# Minibinder design against a toxin-activating lysine-acyltransferase

The target is a toxin-activating lysine-acyltransferase from an unclassified Herbaspirillum, possibly one domain of the full protein.

Target sequence: MTAAQEELDAAFTKLPTLGPIVWLYARTQERRFTFLADLDWAVIPPVTLDQCRLFMKGKMPFAFFTWARVSDEVHQRLEAGVNKLAPHEWNSGPHLWLIDVVTPFGSGDQLLADLHQIKFKDEAYLRYLWPDPVTKKLEVRTFEPAVSVNTEVGETKIDNRSSSQKH

Starting binder, 67 residues: QFEITSEDIDALEEFAEQGDDRAFEEYVERFRASLKARGASDEEVDFLVNNLRAIYMHFRAEFAAQQ

Folding the sequences together gives this model.
């Protein structure tokens, strides 16, 4: 088995993931008019690289996140509000960005907290682009997790497959 | 901004588990009325009601597969 054949086989095992993602996009105001051709640059690269997280409520898709670790050049484009990445740019350097943040059923802050805890515990914050509610321009937003202390407290963790809160 | 909440989803799951399509349709009508009373446009109402229906159909299919 060549390296090219192994990469192709890995990509095909990820295709079933597209169904739940497309279903969720259709529930999402900002994504329901996505062209099918856009999946090739917006969804397939991070899914193939396993740089994504699909949250479920039971068997229902609930939220979807993608991220990239990008070069200085791509980082500067993202800071300027340019959110389109070429496939090779998704893993091109050390700068972490959430790229897609899809939370059509609310609970965005809690879902970001859950994502941080699951995948990004070592990161001081998560950043992403989000449209300004008035101008609609993509602006940099920062999610800062709650301060973690090492004291034991009873915690109520929302079900990460069923959690939904507004915002 | 108008959205579907966790409480909405929990109610739909319960109706689907019970197979209570009538309760679901009554819920949709209350949801629609509530959105209109809060100033939602027809397009916003249709979009969110479509989402309720897609969620309900998903749960109905899920529980039908559990035999």

The site combines exposed hydrophobic side chains (Trp23, Met60, Phe62, Phe105) with basic ones (Arg27, Arg32, Lys57, Lys59). The binder meets it with its N-terminal loop and helices 1 and 3. All structures and outcomes here are computed, with no experiment behind them. Each variant is compared with the parent, the best design so far.

1. Ser6 to Arg with Phe47 to Tyr lowers predicted affinity. In helix 1, Ser6 has no steady contact, while Arg brings a positive charge close to target Lys57. In helix 3, Phe47 lies against target Arg27, Thr28, Gln29 and Arg32. Tyr hydrogen-bonds to the Ala26 backbone but gives up packing on Arg27 and Thr28. Either repulsion or lost packing could be responsible.

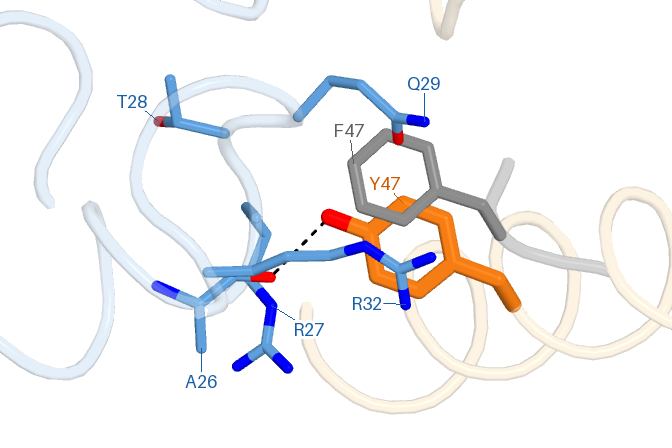
Phe47 to Tyr near target Ala26 to Gln29 and Arg32, with the old side chain gray, the new one orange and target residues blue. Dashes in these pictures mark polar contacts in a single prediction; a bond that most other predictions lack is treated as absent in the text.

2. With Ala54 to Pro and Ile55 to Gln, predicted engagement of the target wanes sharply. The variant has no reliable bound position. In the parent's helix 3, Ala54 touches target Arg27, and Ile55 sits among Trp23, Met60 and Phe105. Proline tends to break helices and Gln is polar for so greasy a spot, so both are suspects.

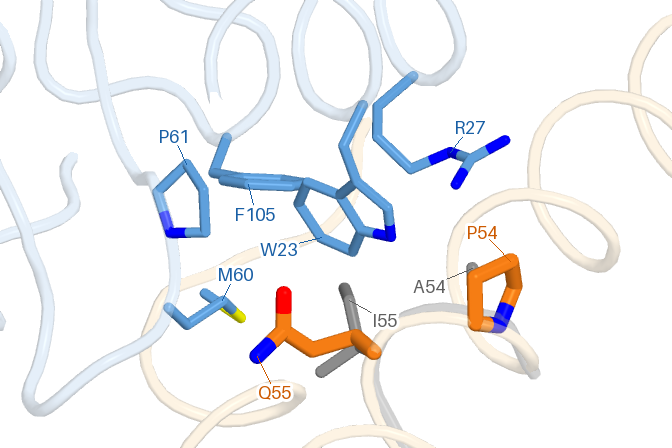
Ala54 to Pro and Ile55 to Gln, overlaid on the parent's pose, near target Trp23, Arg27, Met60 and Phe105.

3. The variant with Ile55 to Asp and Glu62 to Gln is expected to bind far less tightly than the parent. No convincing complex forms in the model. Glu62, further along helix 3, rests on target Lys59, and Gln keeps its shape. Burying a charged Asp among the target's hydrophobic residues looks the more costly change, though this pair cannot establish that.

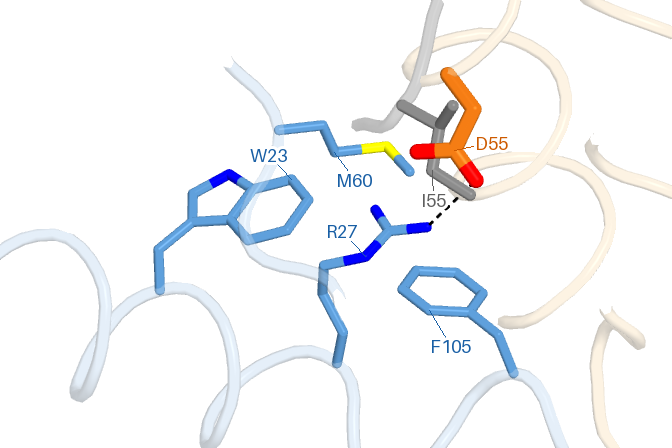
Ile55 to Asp near target Trp23, Arg27, Met60 and Phe105.

4. The predicted effect of Asn51 to Trp is much weaker binding. Asn51, in helix 3, packs against target Arg27 and hydrogen-bonds to both its side chain and its backbone. With Trp, the binder's placement becomes uncertain. The bulky ring probably cannot reproduce this close polar fit.

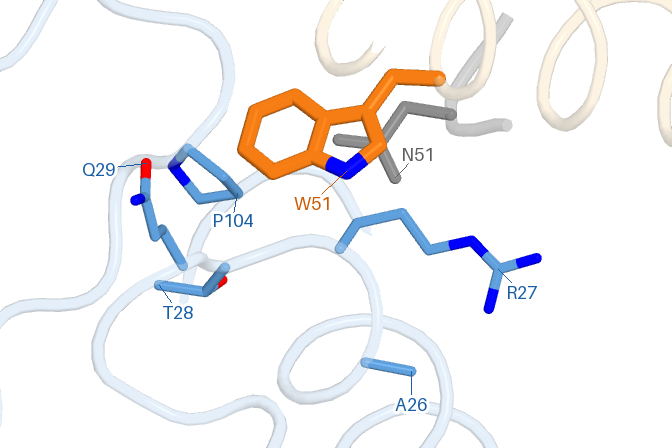
Asn51 to Trp near target Ala26 to Gln29 and Pro104.

5. The computed verdict on Phe47 to Asn is greatly reduced binding. The model finds no dependable docking arrangement. A small amide presumably cannot replace the broad surface that the Phe ring lays across target Arg27 to Gln29 and Arg32.

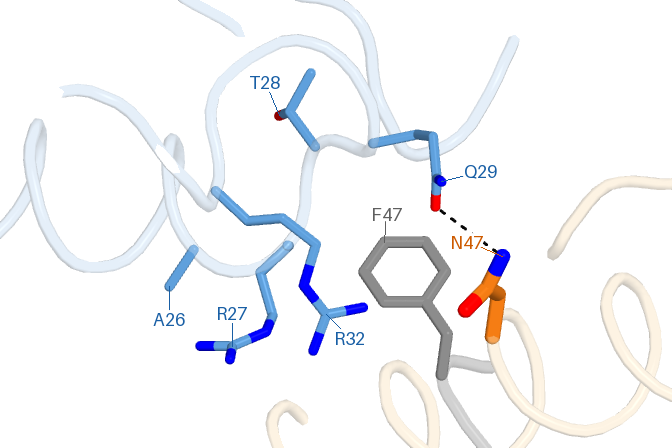
Phe47 to Asn near target Ala26 to Gln29 and Arg32.

6. Phe47 to His seems unfavorable to predicted binding. His retains packing on target Arg27, Gln29 and Arg32 and adds a hydrogen bond to the Arg27 backbone. However, the Thr28 contact goes, and binder Ile55 loses Trp23. As with Tyr, a new hydrogen bond accompanies a worse result, suggesting that packing matters more here.

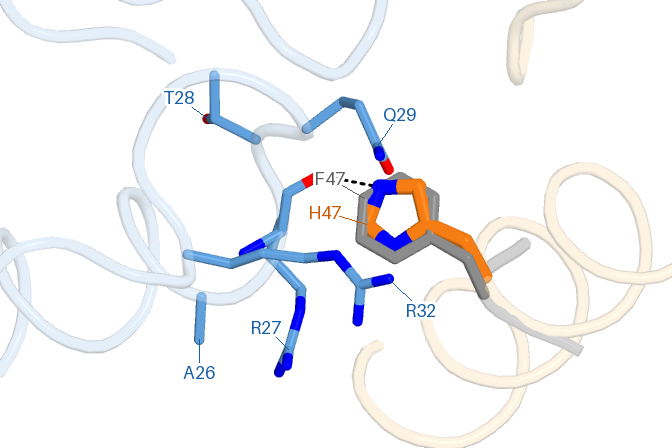
Phe47 to His near target Ala26 to Gln29 and Arg32.

7. Glu3 to Arg with Ser6 to Met improves predicted affinity. In the N-terminal loop, Glu3 only grazes target Gly106 and His167, whereas Arg packs against Gly106. Met6 reaches target Phe62, which binder Ile9 now leaves, and forms a backbone-to-backbone hydrogen bond with Phe105. Two largely idle positions join the interface, though their shares of the gain are unknown. Both changes enter the parent.

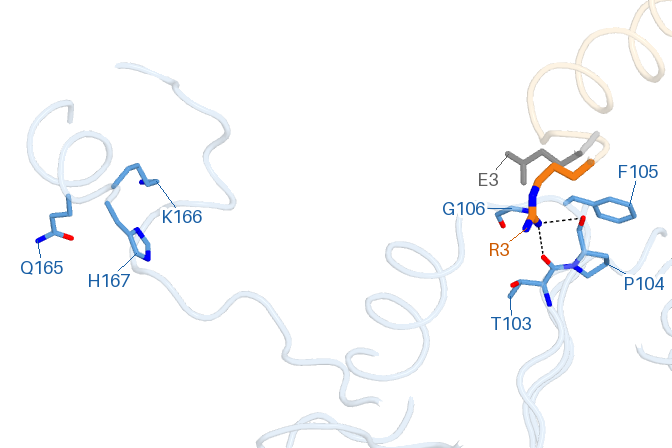
Glu3 to Arg near target Thr103 to Gly106 and Gln165 to His167.

8. With His58 to Val, modelled engagement of the target intensifies. His58, in helix 3, packs on target Lys59 and Met60 and hydrogen-bonds to their backbones. Val gives up those bonds, keeps the packing and adds Trp23. Binder Ala54 also gains Trp23, and Glu62 gains Gly58. A compact hydrophobic side chain apparently lets the helix settle more snugly. Val58 is carried forward.

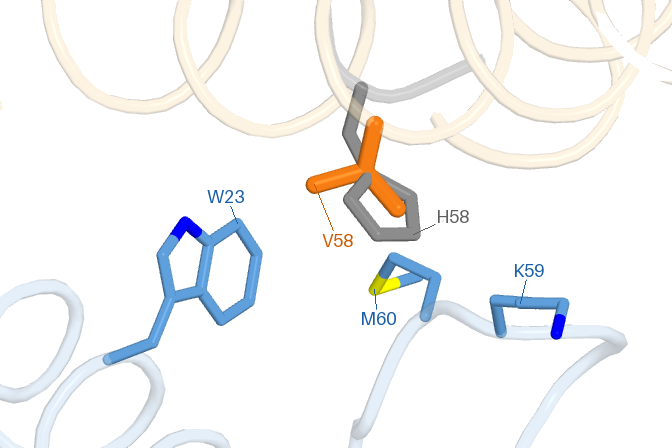
His58 to Val near target Trp23, Lys59 and Met60.

9. The Phe59 to Leu variant is predicted to bind less tightly than the parent. Both side chains touch target Met60 from helix 3, but with Leu, neighboring Val58 loses target Lys59. The larger ring may help hold this part of the helix in position.

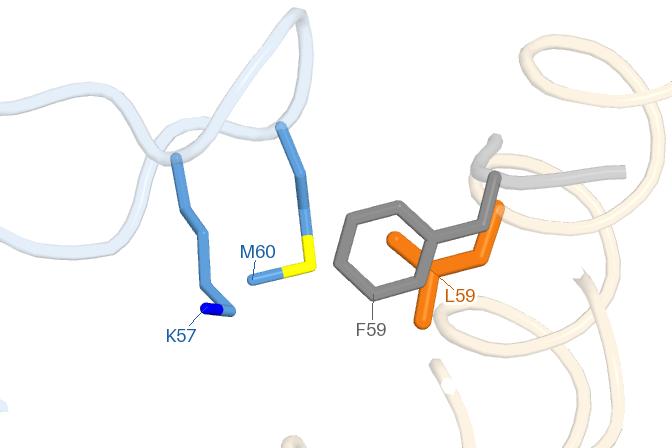
Phe59 to Leu near target Lys57 and Met60.

10. The expected effect of Ile55 to Arg is far weaker binding. The binder has no well-defined position on the target. Gln and Asp came with other changes, but Arg alone suffices, supporting the inference that the patch formed by target Trp23, Met60 and Phe105 needs a nonpolar partner.

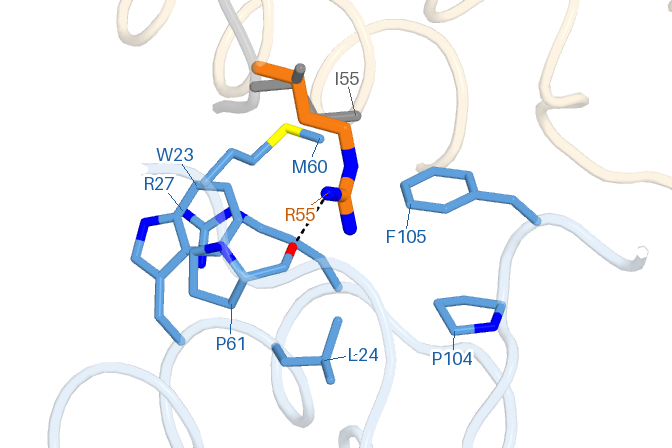
Ile55 to Arg near target Trp23, Arg27, Met60 and Phe105.

11. The computed verdict on Arg3 to Gln is essentially unchanged binding. In the current parent, Arg3 hydrogen-bonds to the backbones of target Thr103 and Pro104 and lies against Phe105 and Gly106. Gln keeps the Pro104 bond and packs on Pro104 and Phe105. A long hydrogen-bond donor seems sufficient, with or without charge. The parent keeps Arg3.

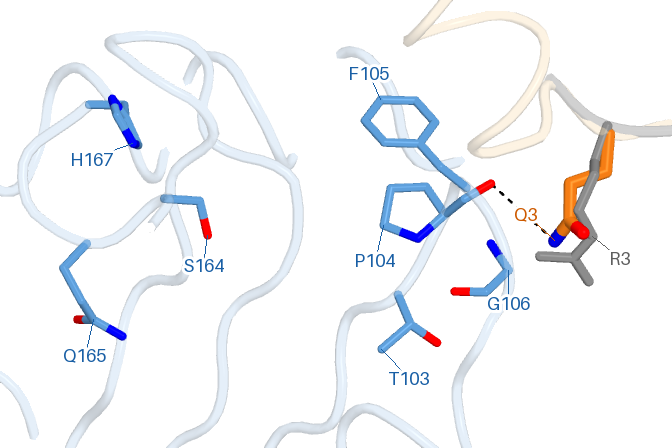
Arg3 to Gln near target Thr103 to Gly106.

12. Glu62 to Leu appears strongly unfavorable to predicted binding. Glu62 now packs on target Gly58 and Lys59 and hydrogen-bonds to the Lys59 backbone. Leu retains only the Lys59 packing, and binder Val58 loses its own contact with that lysine. The hydrogen bond may anchor this end of helix 3.

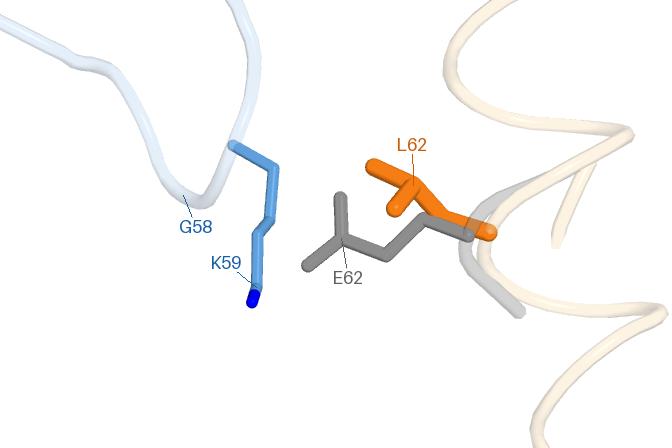
Glu62 to Leu near target Gly58 and Lys59.

13. Ala54 to Val with Glu62 to Arg severely compromises predicted affinity. Val54 only brushes target Trp23 and Arg27, where Ala fits closely, and Arg62 hardly reaches Lys59. Binder Ile55 gains Arg27, but Val58 loses Trp23 and Lys59, and Arg3 loses its Pro104 bond. Extra bulk at 54, like charges meeting at 62, or both may displace the helix.

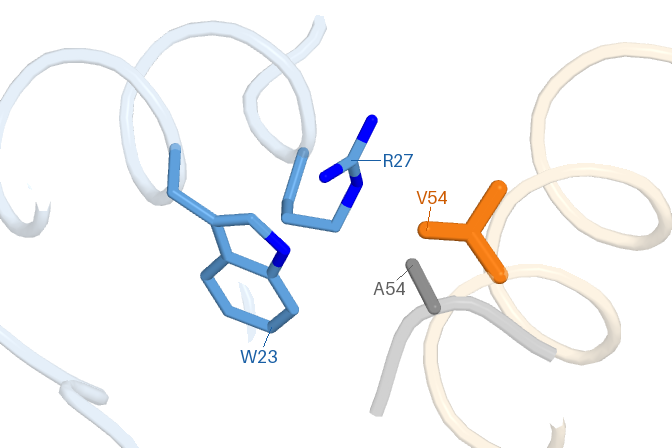
Ala54 to Val near target Trp23 and Arg27.

14. With Glu62 to Gln, predicted engagement of the target stays about the same. Gln preserves the packing on target Gly58 and Lys59 and the backbone hydrogen bond. Set beside Leu, this suggests that shape and hydrogen bonding matter more than negative charge. It also points to Asp55 as the problem in variant 3, although the parent differed then. Glu62 stays.

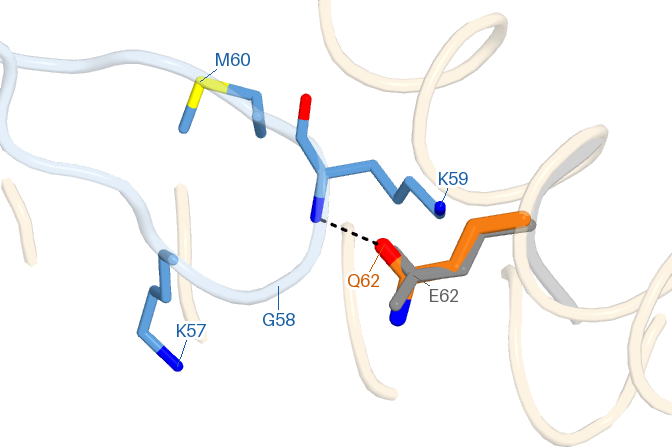
Glu62 to Gln near target Lys57 to Met60.

15. The variant with Asn51 to Asp and Ile55 to Val is expected to bind less tightly than the parent. Asp51 trades the hydrogen bonds of Asn for salt bridges with target Arg27 and Arg32, while binder Phe47 loses Arg27, Thr28 and Gln29. Val55 touches the same residues as Ile. The salt bridges may come at the expense of Phe47's packing, but the smaller Val could also contribute.

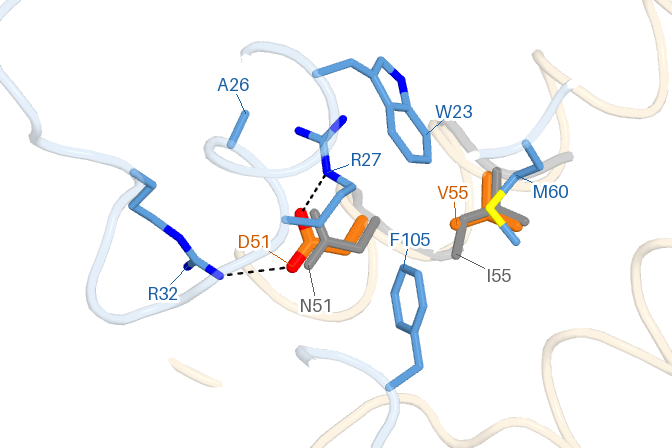
Asn51 to Asp and Ile55 to Val near target Trp23, Arg27, Arg32, Met60 and Phe105.

16. The predicted effect of Phe47 to Asn with Asn51 to Thr is much weaker binding. Asn47 makes only glancing contact with target Arg32, and Thr51 touches Arg27 without hydrogen-bonding to it. Binder Ala54 loses Arg27, and Arg3 loses its bonds to Thr103 and Pro104. Asn47 was already very damaging alone, so the cost of Thr is unclear.

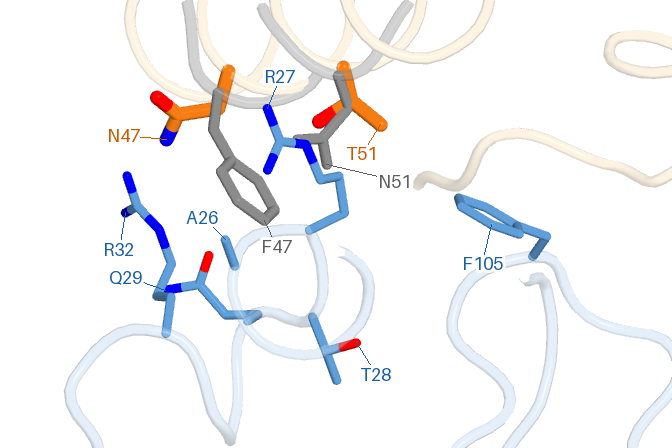
Phe47 to Asn and Asn51 to Thr near target Ala26 to Gln29 and Arg32.

17. The computed verdict on Ile9 to Phe with Ile55 to Val is greatly reduced binding. In helix 1, Ile9 packs on target Lys57, Met60 and Phe105. Phe adds Phe62, but binder Met6 loses that contact, Arg3 loses its Pro104 bond and Glu62 loses Gly58. Val55 again keeps the partners of Ile. The ring may crowd the interface, though neither change is tested alone.

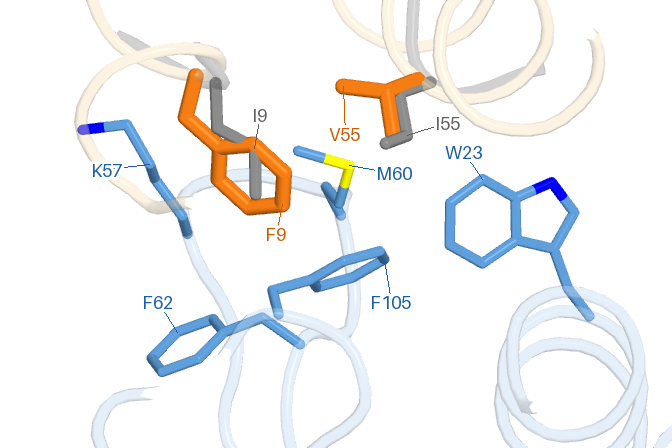
Ile9 to Phe and Ile55 to Val near target Trp23, Lys57, Met60, Phe62 and Phe105.

The best design is variant 8, carrying Glu3 to Arg, Ser6 to Met and His58 to Val. It is predicted to bind far better than the starting binder, with a confidently modelled interface.

Final sequence: QFRITMEDIDALEEFAEQGDDRAFEEYVERFRASLKARGASDEEVDFLVNNLRAIYMVFRAEFAAQQ

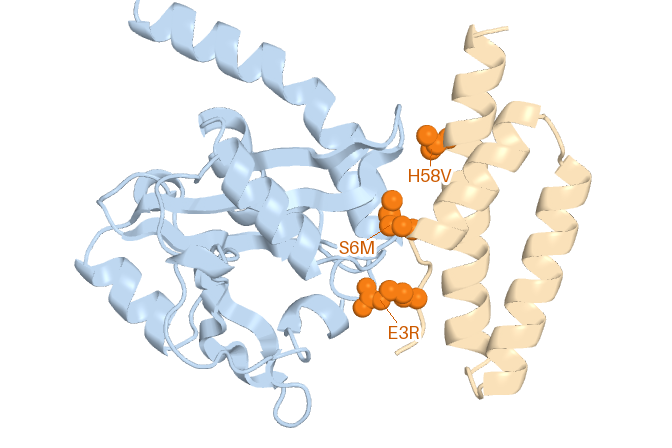
The final complex, with the target pale blue, the binder pale orange and side chains that differ from the start as orange spheres.

The predictions favor a close hydrophobic fit over target Trp23, Met60, Phe62 and Phe105. The binder supplies it with Ile55, a compact Val58 and an aromatic Phe59, supported by Ile4, Met6, Ile9 and a small Ala54. Around target Arg27, they favor Phe47 for broad packing and Asn51 for hydrogen bonds.

At the edges, the predictions favor long polar side chains that reach the target backbone: Arg or Gln at 3, and Glu or Gln at 62. Binder Asp10 and Glu13 form salt bridges with target Lys57, though neither is varied.

They disfavor polar or charged residues at 55, smaller polar ones at 47, Trp at 51 and Leu at 59 or 62. Evidence from paired changes also cautions against Pro or Val at 54, Phe at 9, and Arg beside the target's lysines. A new hydrogen bond or salt bridge generally looks a poor trade when it costs existing packing.